# Mutating a minibinder against a dinitrogenase iron-molybdenum cofactor biosynthesis domain

The target is a bacterial dinitrogenase iron-molybdenum cofactor biosynthesis domain-containing protein.

Target sequence: MILIPVELDEKTIAKGFRKAPMFVFIDPDTGIVVQENHFKKDKSALFFENFQKYDVDTLYVKGLGYKTYLKLQELGIKVSLIPEDVEFYTYIDPNELILLTDDNAEIYCTMGHHNKEDK

Starting minibinder: QRPLTRADLRENPQILVAIYMLVGNIPPDTPEFEERARRIAEVQLRPAGLLSPEAVDLVVRQAREDLRAFAEARAARRAQ

Folding the sequences together gives this model.
Amino acid sequence: MILIPVELDEKTIAKGFRKAPMFVFIDPDTGIVVQENHFKKDKSALFFENFQKYDVDTLYVKGLGYKTYLKLQELGIKVSLIPEDVEFYTYIDPNELILLTDDNAEIYCTMGHHNKEDK
Amino acid sequence: QRPLTRADLRENPQILVAIYMLVGNIPPDTPEFEERARRIAEVQLRPAGLLSPEAVDLVVRQAREDLRAFAEARAARRAQ
């Protein structure tokens, strides 16, 4: 199941992950489903405890903190970066995303990204 | 009940986007793509009340055309 954080309009890609107001879920059995992020006010540990109840294996985001990346990696969740010029989740080209790896994640999570998700 | 149009797909981009996201990595001219894309199209069209054999055919055809165009554009950029 793919997750994409979005704004309250259910369309605009959020700049971060944990504090995003809405989540878009994409799954072959349910298609596209948009839900409220019920955990957006939780501190990190509680957020991830609740987040594990979603069966998410893939996250597409505009940005996130390096500590958040490491936690997602522990959970077996693949993370890809969406280009800054892509405004709406419906414009994402999955083949133009940057997969975060151990080799590149610290650079991408700290350079040029001003998202306040996990300092 | 009326036929689904290409304009309806432009007004409801989530229908095609689900196919791009879930099966866009499968070569679009293959039976595997056809089978999986049809299933996803049905899942997207049913809640909207738009499900019909003709609607699924249109969605899959448009998705295949779009995915071919995306792949050609990427190849052209990388060849430069």
């Amino acid at each position: 199941m793919i997750l994409i954080p979005v704004e309250l309009d259910e369309k605009t890609i959020a700049k971060g992950f944990r504090k995003a107001p809405m989540f878009v879920f994409i799954d072959p059995d349910t298609g596209i489903v948009v839900q409220e992020n019920h955990f957006k006010k939780d501190k990190s540990a509680l957020f991830f405890e609740n987040f594990q109840k979603y069966d998410v294996d893939t996250l597409y985001v505009k940005g996130l903190g390096y500590k958040t990346y490491l936690k997602l990696q522990e959970l077996g969740i693949k993370v890809s970066l969406i280009p800054e010029d892509v405004e709406f989740y419906t414009y994402i080209d999955p083949n133009e995303l940057i997969l975060l790896t151990d080799d590149n994640a610290e650079i991408y999570c700290t350079m040029g990204h001003h998202n306040k998700e996990d300092k | 009940q009326r036929p689904l149009t290409r304009a309806d797909l432009r007004e409801n981009p989530q229908i095609l986007v689900a196919i791009y996201m879930l099966v866009g990595n499968i070569p679009p001219d293959t039976p595997e793509f056809e089978e999986r894309a049809r299933r996803i199209a049905e899942v997207q069209l049913r809640p909207a009340g738009l499900l019909s054999p003709e609607a699924v055919d249109l969605v899959v055809r448009q998705a295949r055309e779009d995915l071919r165009a995306f792949a050609e554009a990427r190849a052209a950029r990388r060849a430069q």

All structures here are computer models, and the effects on binding are predicted from them rather than measured.

## Step 1: M21F/P47K

What does M21F/P47K do to the starting design?

Prediction: The pair greatly weakens binding. Binder M21, in helix 2, originally rests against target I26, Y60, I92 and P94, while binder P47, in helix 3, has no steady partner. The mutant cannot be placed reliably on the target, so neither mutation can be singled out. The start remains the running best.

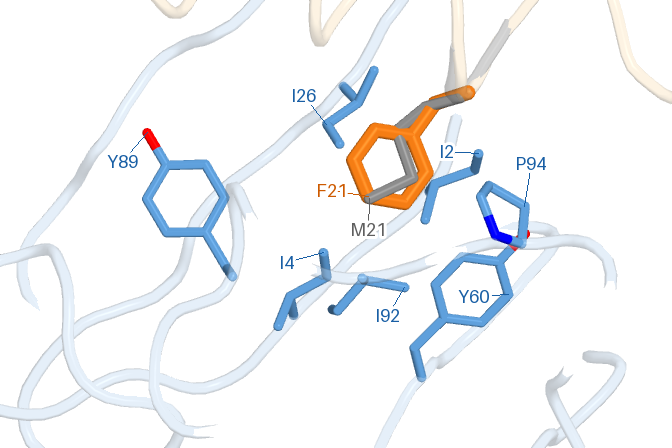
M21F is shown with the old side chain gray, the new one orange, and target residues, including I26, Y60 and I92, blue. Here and below, any dashes link polar atoms that lie close in one sampled model; the discussion ignores those that don't recur across predictions.

## Step 2: M21F/A73R

What if M21F comes with A73R, in helix 4?

Prediction: This combination destabilizes the complex and is dropped. Binder F21 keeps the methionine's partners and adds target I4, while binder position 73 has no lasting contact before or after. The contacts do not explain the loss.

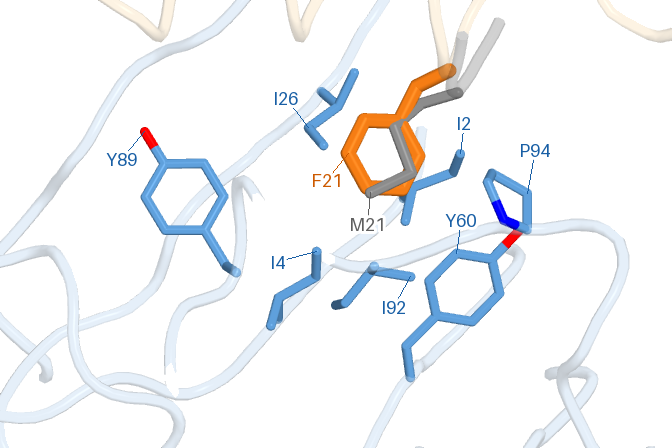
M21F appears among target I4, I26, Y60, I92 and P94.

## Step 3: Q14L

How does Q14L, in helix 2, affect binding?

Prediction: Binding is essentially unchanged, so the mutation is not kept. Binder Q14 only grazes target I32, Y89 and T90. Leucine settles against I32, and binder I40 picks up target P28, but binder P13 loses target T90 and binder M21 loses target Y60. The gains and losses may cancel.

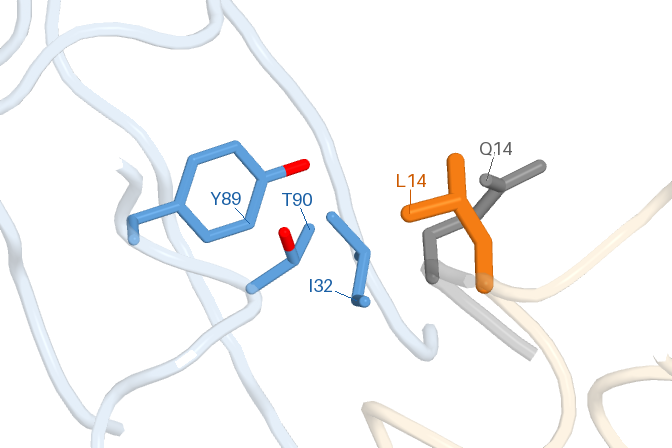
Q14L is drawn beside target I32, Y89 and T90.

## Step 4: L22I/R77F

What follows from L22I/R77F, in helices 2 and 4?

Prediction: The complex is strongly destabilized, and the start stays. Binder L22 lies against target I26, D27 and P28, and binder R77 forms a salt bridge with target E96. No dependable bound arrangement emerges for the mutant. Isoleucine branches closer to the backbone and phenylalanine has no charge, so either could be responsible.

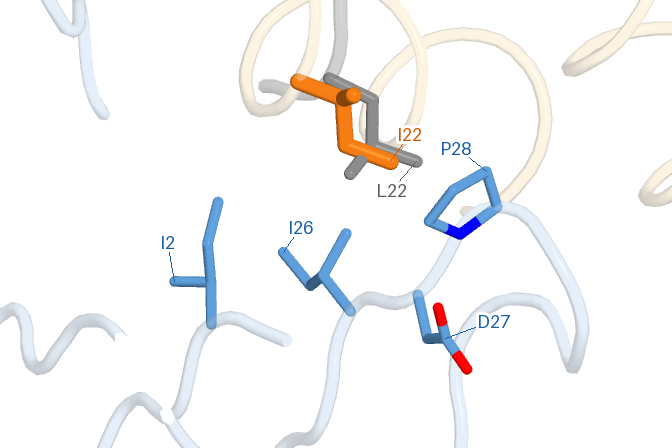
L22I is shown near target I26, D27 and P28.

## Step 5: Q14D/M21A

How does the design respond to Q14D/M21A, both in helix 2?

Prediction: Binding weakens sharply, and the pair is discarded. The model cannot settle on a placement. Alanine probably falls short of the hydrophobic target patch that binder M21 covers, though the new charge at the peripheral binder position 14 may also contribute.

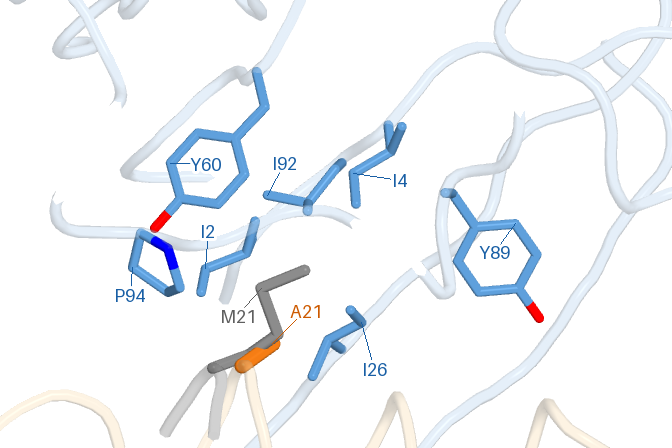
M21A is seen with target I26, Y60, I92 and P94.

## Step 6: R74K/R77M

What happens when R74K/R77M replaces two arginines of helix 4?

Prediction: Together they greatly destabilize the complex, so both arginines stay. Binder R74 pairs with target D93 and leans on N95 and E96, while binder R77 pairs with target E96. The mutant's position is uncertain. Lysine keeps the charge but has less reach and fewer hydrogen-bond donors, and methionine is neutral, so both may suit this acidic loop poorly.

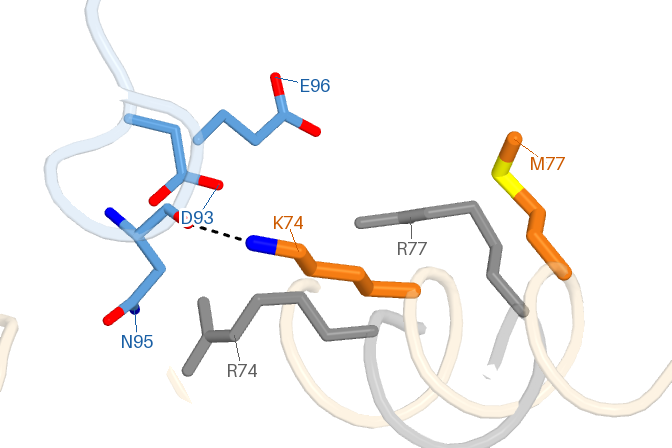
R74K/R77M is drawn with target D93, N95 and E96.

## Step 7: Q14R/Y20P

What is the effect of Q14R/Y20P in helix 2?

Prediction: Binding is much weaker, and neither mutation is kept. Both original residues are marginal at the interface, with binder Y20 just brushing target P94, yet the mutant has no reliable fit. Proline lacks the backbone NH needed for helical hydrogen bonding and may distort the helix, although its effect is not isolated.

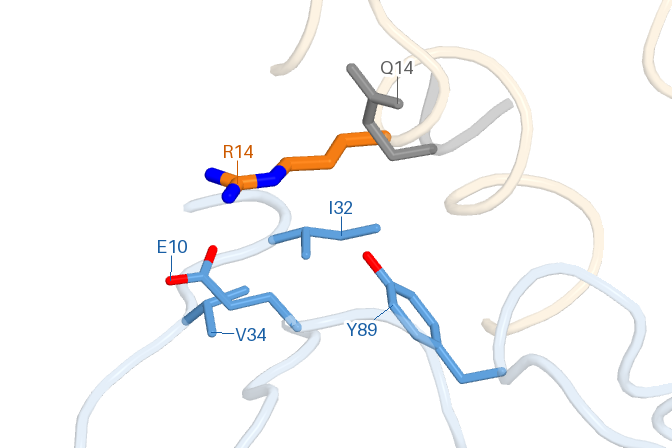
Q14R is shown near target E10, I32, V34 and Y89.

## Step 8: D8E

What does lengthening an acidic side chain in helix 1, D8E, do?

Prediction: It weakens binding, so aspartate stays. Neither side chain has a steady contact with the target, which leaves the result unexplained.

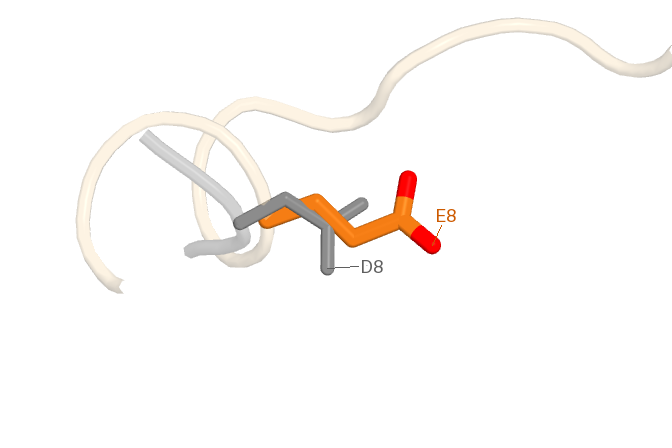
D8E is shown with no target residue close enough to draw.

## Step 9: R74E

How does the charge reversal R74E fare?

Prediction: It severely destabilizes the complex and is rejected. The mutant cannot be positioned with confidence. Glutamate cannot replace the arginine's salt bridge to target D93, and repulsion from target D93 and E96 is a likely further cost.

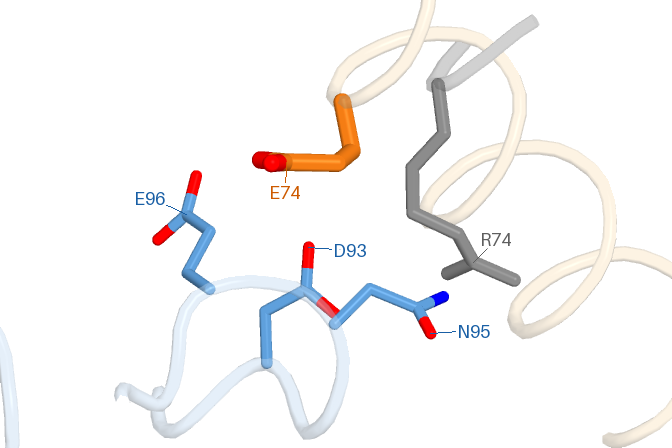
R74E appears beside target D93, N95 and E96.

## Step 10: V17T/M21F

What comes of V17T/M21F, one turn apart in helix 2?

Prediction: The pair weakens binding, leaving the start as the running best. Binder T17 retains the valine's contacts with target I32 and T90 and adds Y89. Binder F21 adds target I2 and I4, and binder I40 gains target P28. These contacts do not account for the decline, and touching more residues evidently need not help.

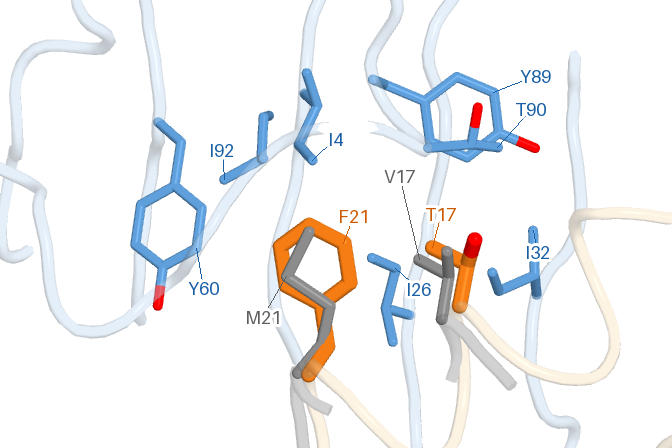
V17T/M21F is drawn among target I4, I26, I32, Y89 and T90.

## Step 11: V17M

What does V17M do on its own?

Prediction: Binding weakens greatly, and the mutation is set aside. Binder V17 sits against target I32 and T90, whereas the methionine variant finds no convincing placement. Both side chains are hydrophobic, which suggests that there is too little room for the longer one.

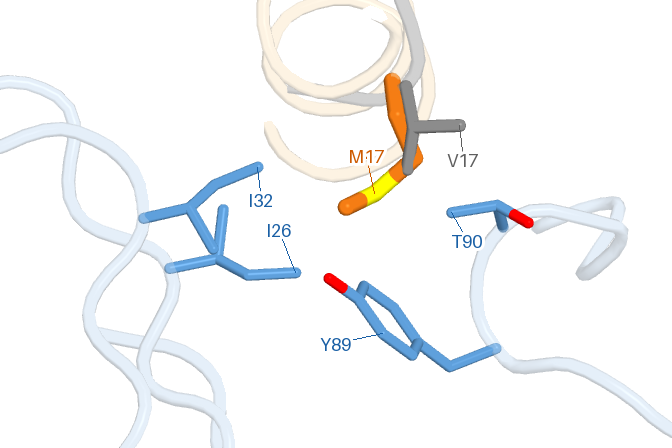
V17M is shown with target I26, I32, Y89 and T90.

## Step 12: Q14E/P47K

How does the complex respond to Q14E/P47K?

Prediction: The complex is stabilized, and this design becomes the running best. Binder E14 rests against target I32, which glutamine only skimmed. Where proline had no steady partner, binder K47 hydrogen-bonds to the backbone of target T30 and I32. Lysine's long, flexible side chain plausibly brings a donor to the exposed carbonyls of this strand, but the credit cannot be divided between the mutations.

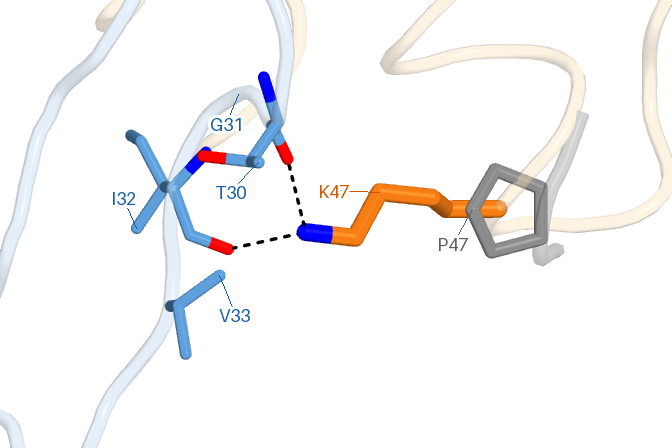
P47K is drawn alongside target T30, G31, I32 and V33.

## Step 13: V17S/F70R

With Q14E/P47K in place, what does V17S/F70R do?

Prediction: It strengthens binding and joins the running best. In helix 4, binder F70 hardly reaches target D93, but R70 lies against it and forms a salt bridge. Binder S17 keeps target T90 and gives up I32. Elsewhere, binder M21 gains target I4 and Y89, and binder Q44 gains packing against target I32 as binder E14 loses it. The new charge pair and a closer fit around the small serine may both help.

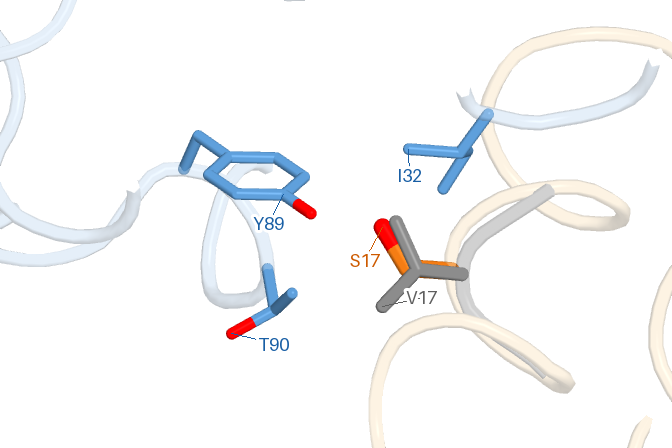
V17S appears near target I32, Y89 and T90.

## Step 14: M21F

What does M21F alone do to this running best?

Prediction: Here it strengthens binding and is carried forward. Binder F21 keeps the methionine's contacts with target I4, I26, Y89, I92 and P94 and adds Y60. Binder S17 gains a hydrogen bond to the backbone of target T90, and binder R74 a salt bridge with target E96, while binder Q44 loses its packing against target I32.

The ring probably fills the hydrophobic patch more completely. M21F was part of losing pairs in steps 1, 2 and 10, so its value seems to depend on its surroundings. Serine at binder position 17 may make room, though no step tests that alone.

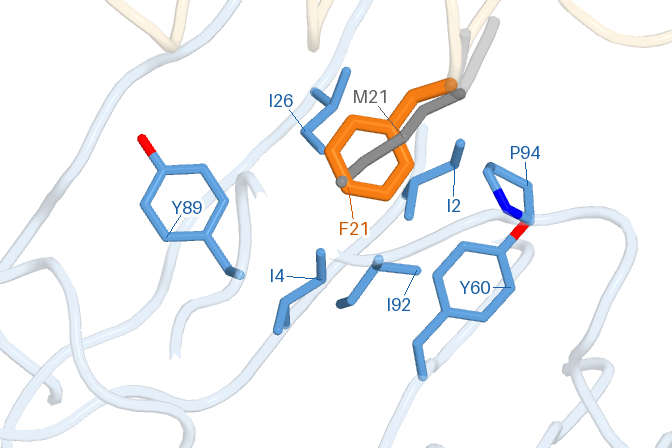
M21F is shown among target I4, I26, Y60, Y89, I92 and P94.

## Step 15: R74P

What is the consequence of R74P in helix 4?

Prediction: The complex is far less stable, so arginine stays. Binder R74 forms salt bridges with target D93 and E96, whereas proline merely grazes E96. Binder R77 also loses its bridge to target E96, perhaps because proline disturbs the helix.

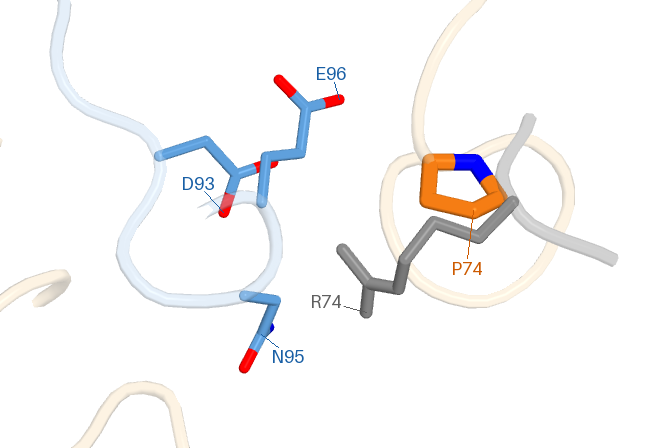
R74P is seen with target D93, N95 and E96.

## Step 16: V43Y/Q44V

How do the adjacent helix 3 mutations V43Y/Q44V fare?

Prediction: They weaken binding drastically and are dropped. Binder V43 touches target T30, while binder Q44 lies over target G31 and hydrogen-bonds to the backbone of I32. The mutant yields no trustworthy arrangement. Tyrosine may crowd the strand, and valine's side chain cannot make the hydrogen bond.

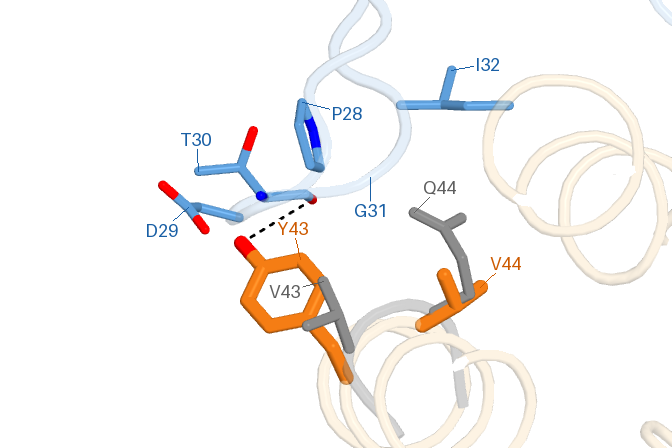
V43Y/Q44V is drawn beside target P28 through I32.

## Step 17: Q44V/R74Y

What if Q44V is paired with R74Y?

Prediction: The complex is greatly destabilized, and the running best stands. Binder V44 scarcely meets target G31 and lacks the glutamine's bond to I32. Binder Y74 has no steady contact, giving up the bridges to target D93 and E96. Both polar losses probably matter, in unknown proportion.

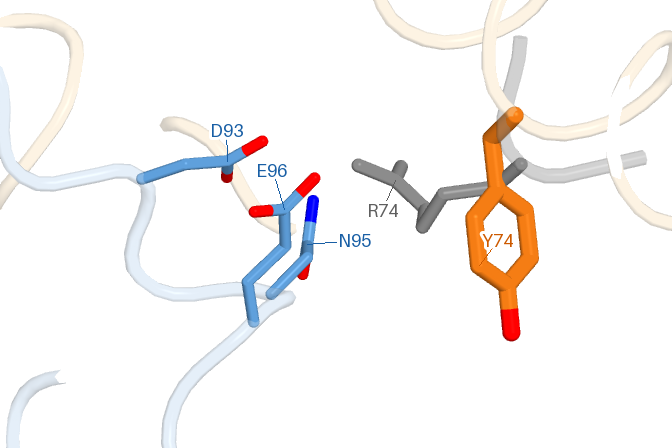
R74Y is shown near target D93, N95 and E96.

## Step 18: K47R/R70M

What results from K47R/R70M, in helices 3 and 4?

Prediction: Binding becomes far weaker, and the pair is not adopted. Binder R47 keeps the lysine's hydrogen bond to the backbone of target T30 but loses the one to I32. Binder M70 only brushes target D93, with no salt bridge. Either loss could explain the outcome.

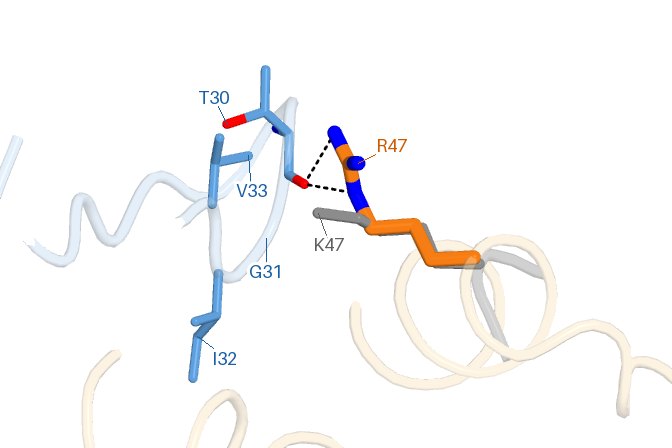
K47R appears alongside target T30, G31, I32 and V33.

## The final design

The best design overall comes from step 14 and carries Q14E/V17S/M21F/P47K/F70R. It is predicted to bind much more strongly than the start, and its interface is modelled with confidence.

Final sequence: QRPLTRADLRENPEILSAIYFLVGNIPPDTPEFEERARRIAEVQLRKAGLLSPEAVDLVVRQAREDLRARAEARAARRAQ

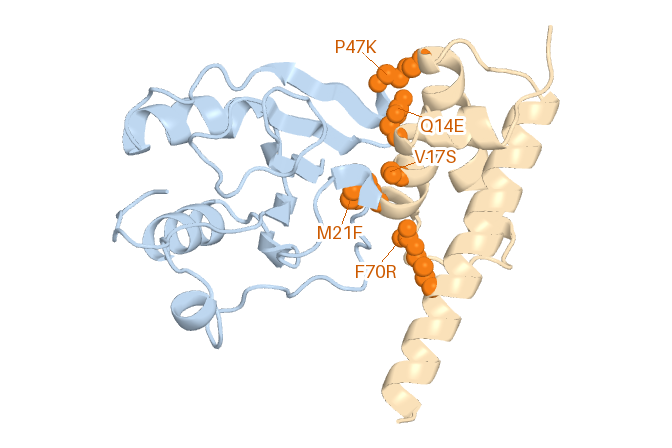
The whole final complex is shown with the target pale blue, the binder pale orange, and side chains that differ from the start as orange spheres.

## What this target wants from a binder

The predictions favor a hydrophobic center on helix 2. Binder position 21 needs a large nonpolar side chain against target I4, I26, Y60, Y89, I92 and P94, with phenylalanine preferred in the final context. Binder P13, A18 and L22 extend the packing. Position 17 appears to need a compact residue, and serine there can bond to the backbone of target T90.

Polar contacts flank this center. On helix 3, the favored design has Q44 and K47 hydrogen-bonding to the target's backbone along T30 to I32, with binder V43 beside them. On helix 4, it has arginines at 70, 74 and 77 facing target D93 and E96. The backbone of binder G24 adds a hydrogen bond to target N95.

The predictions argue most directly against methionine at binder position 17, glutamate or proline at 74 and, less strongly, glutamate at 8. Paired mutations also suggest avoiding a small residue at 21, proline at 20, valine at 44, and neutral replacements for the arginines that face the acidic loop.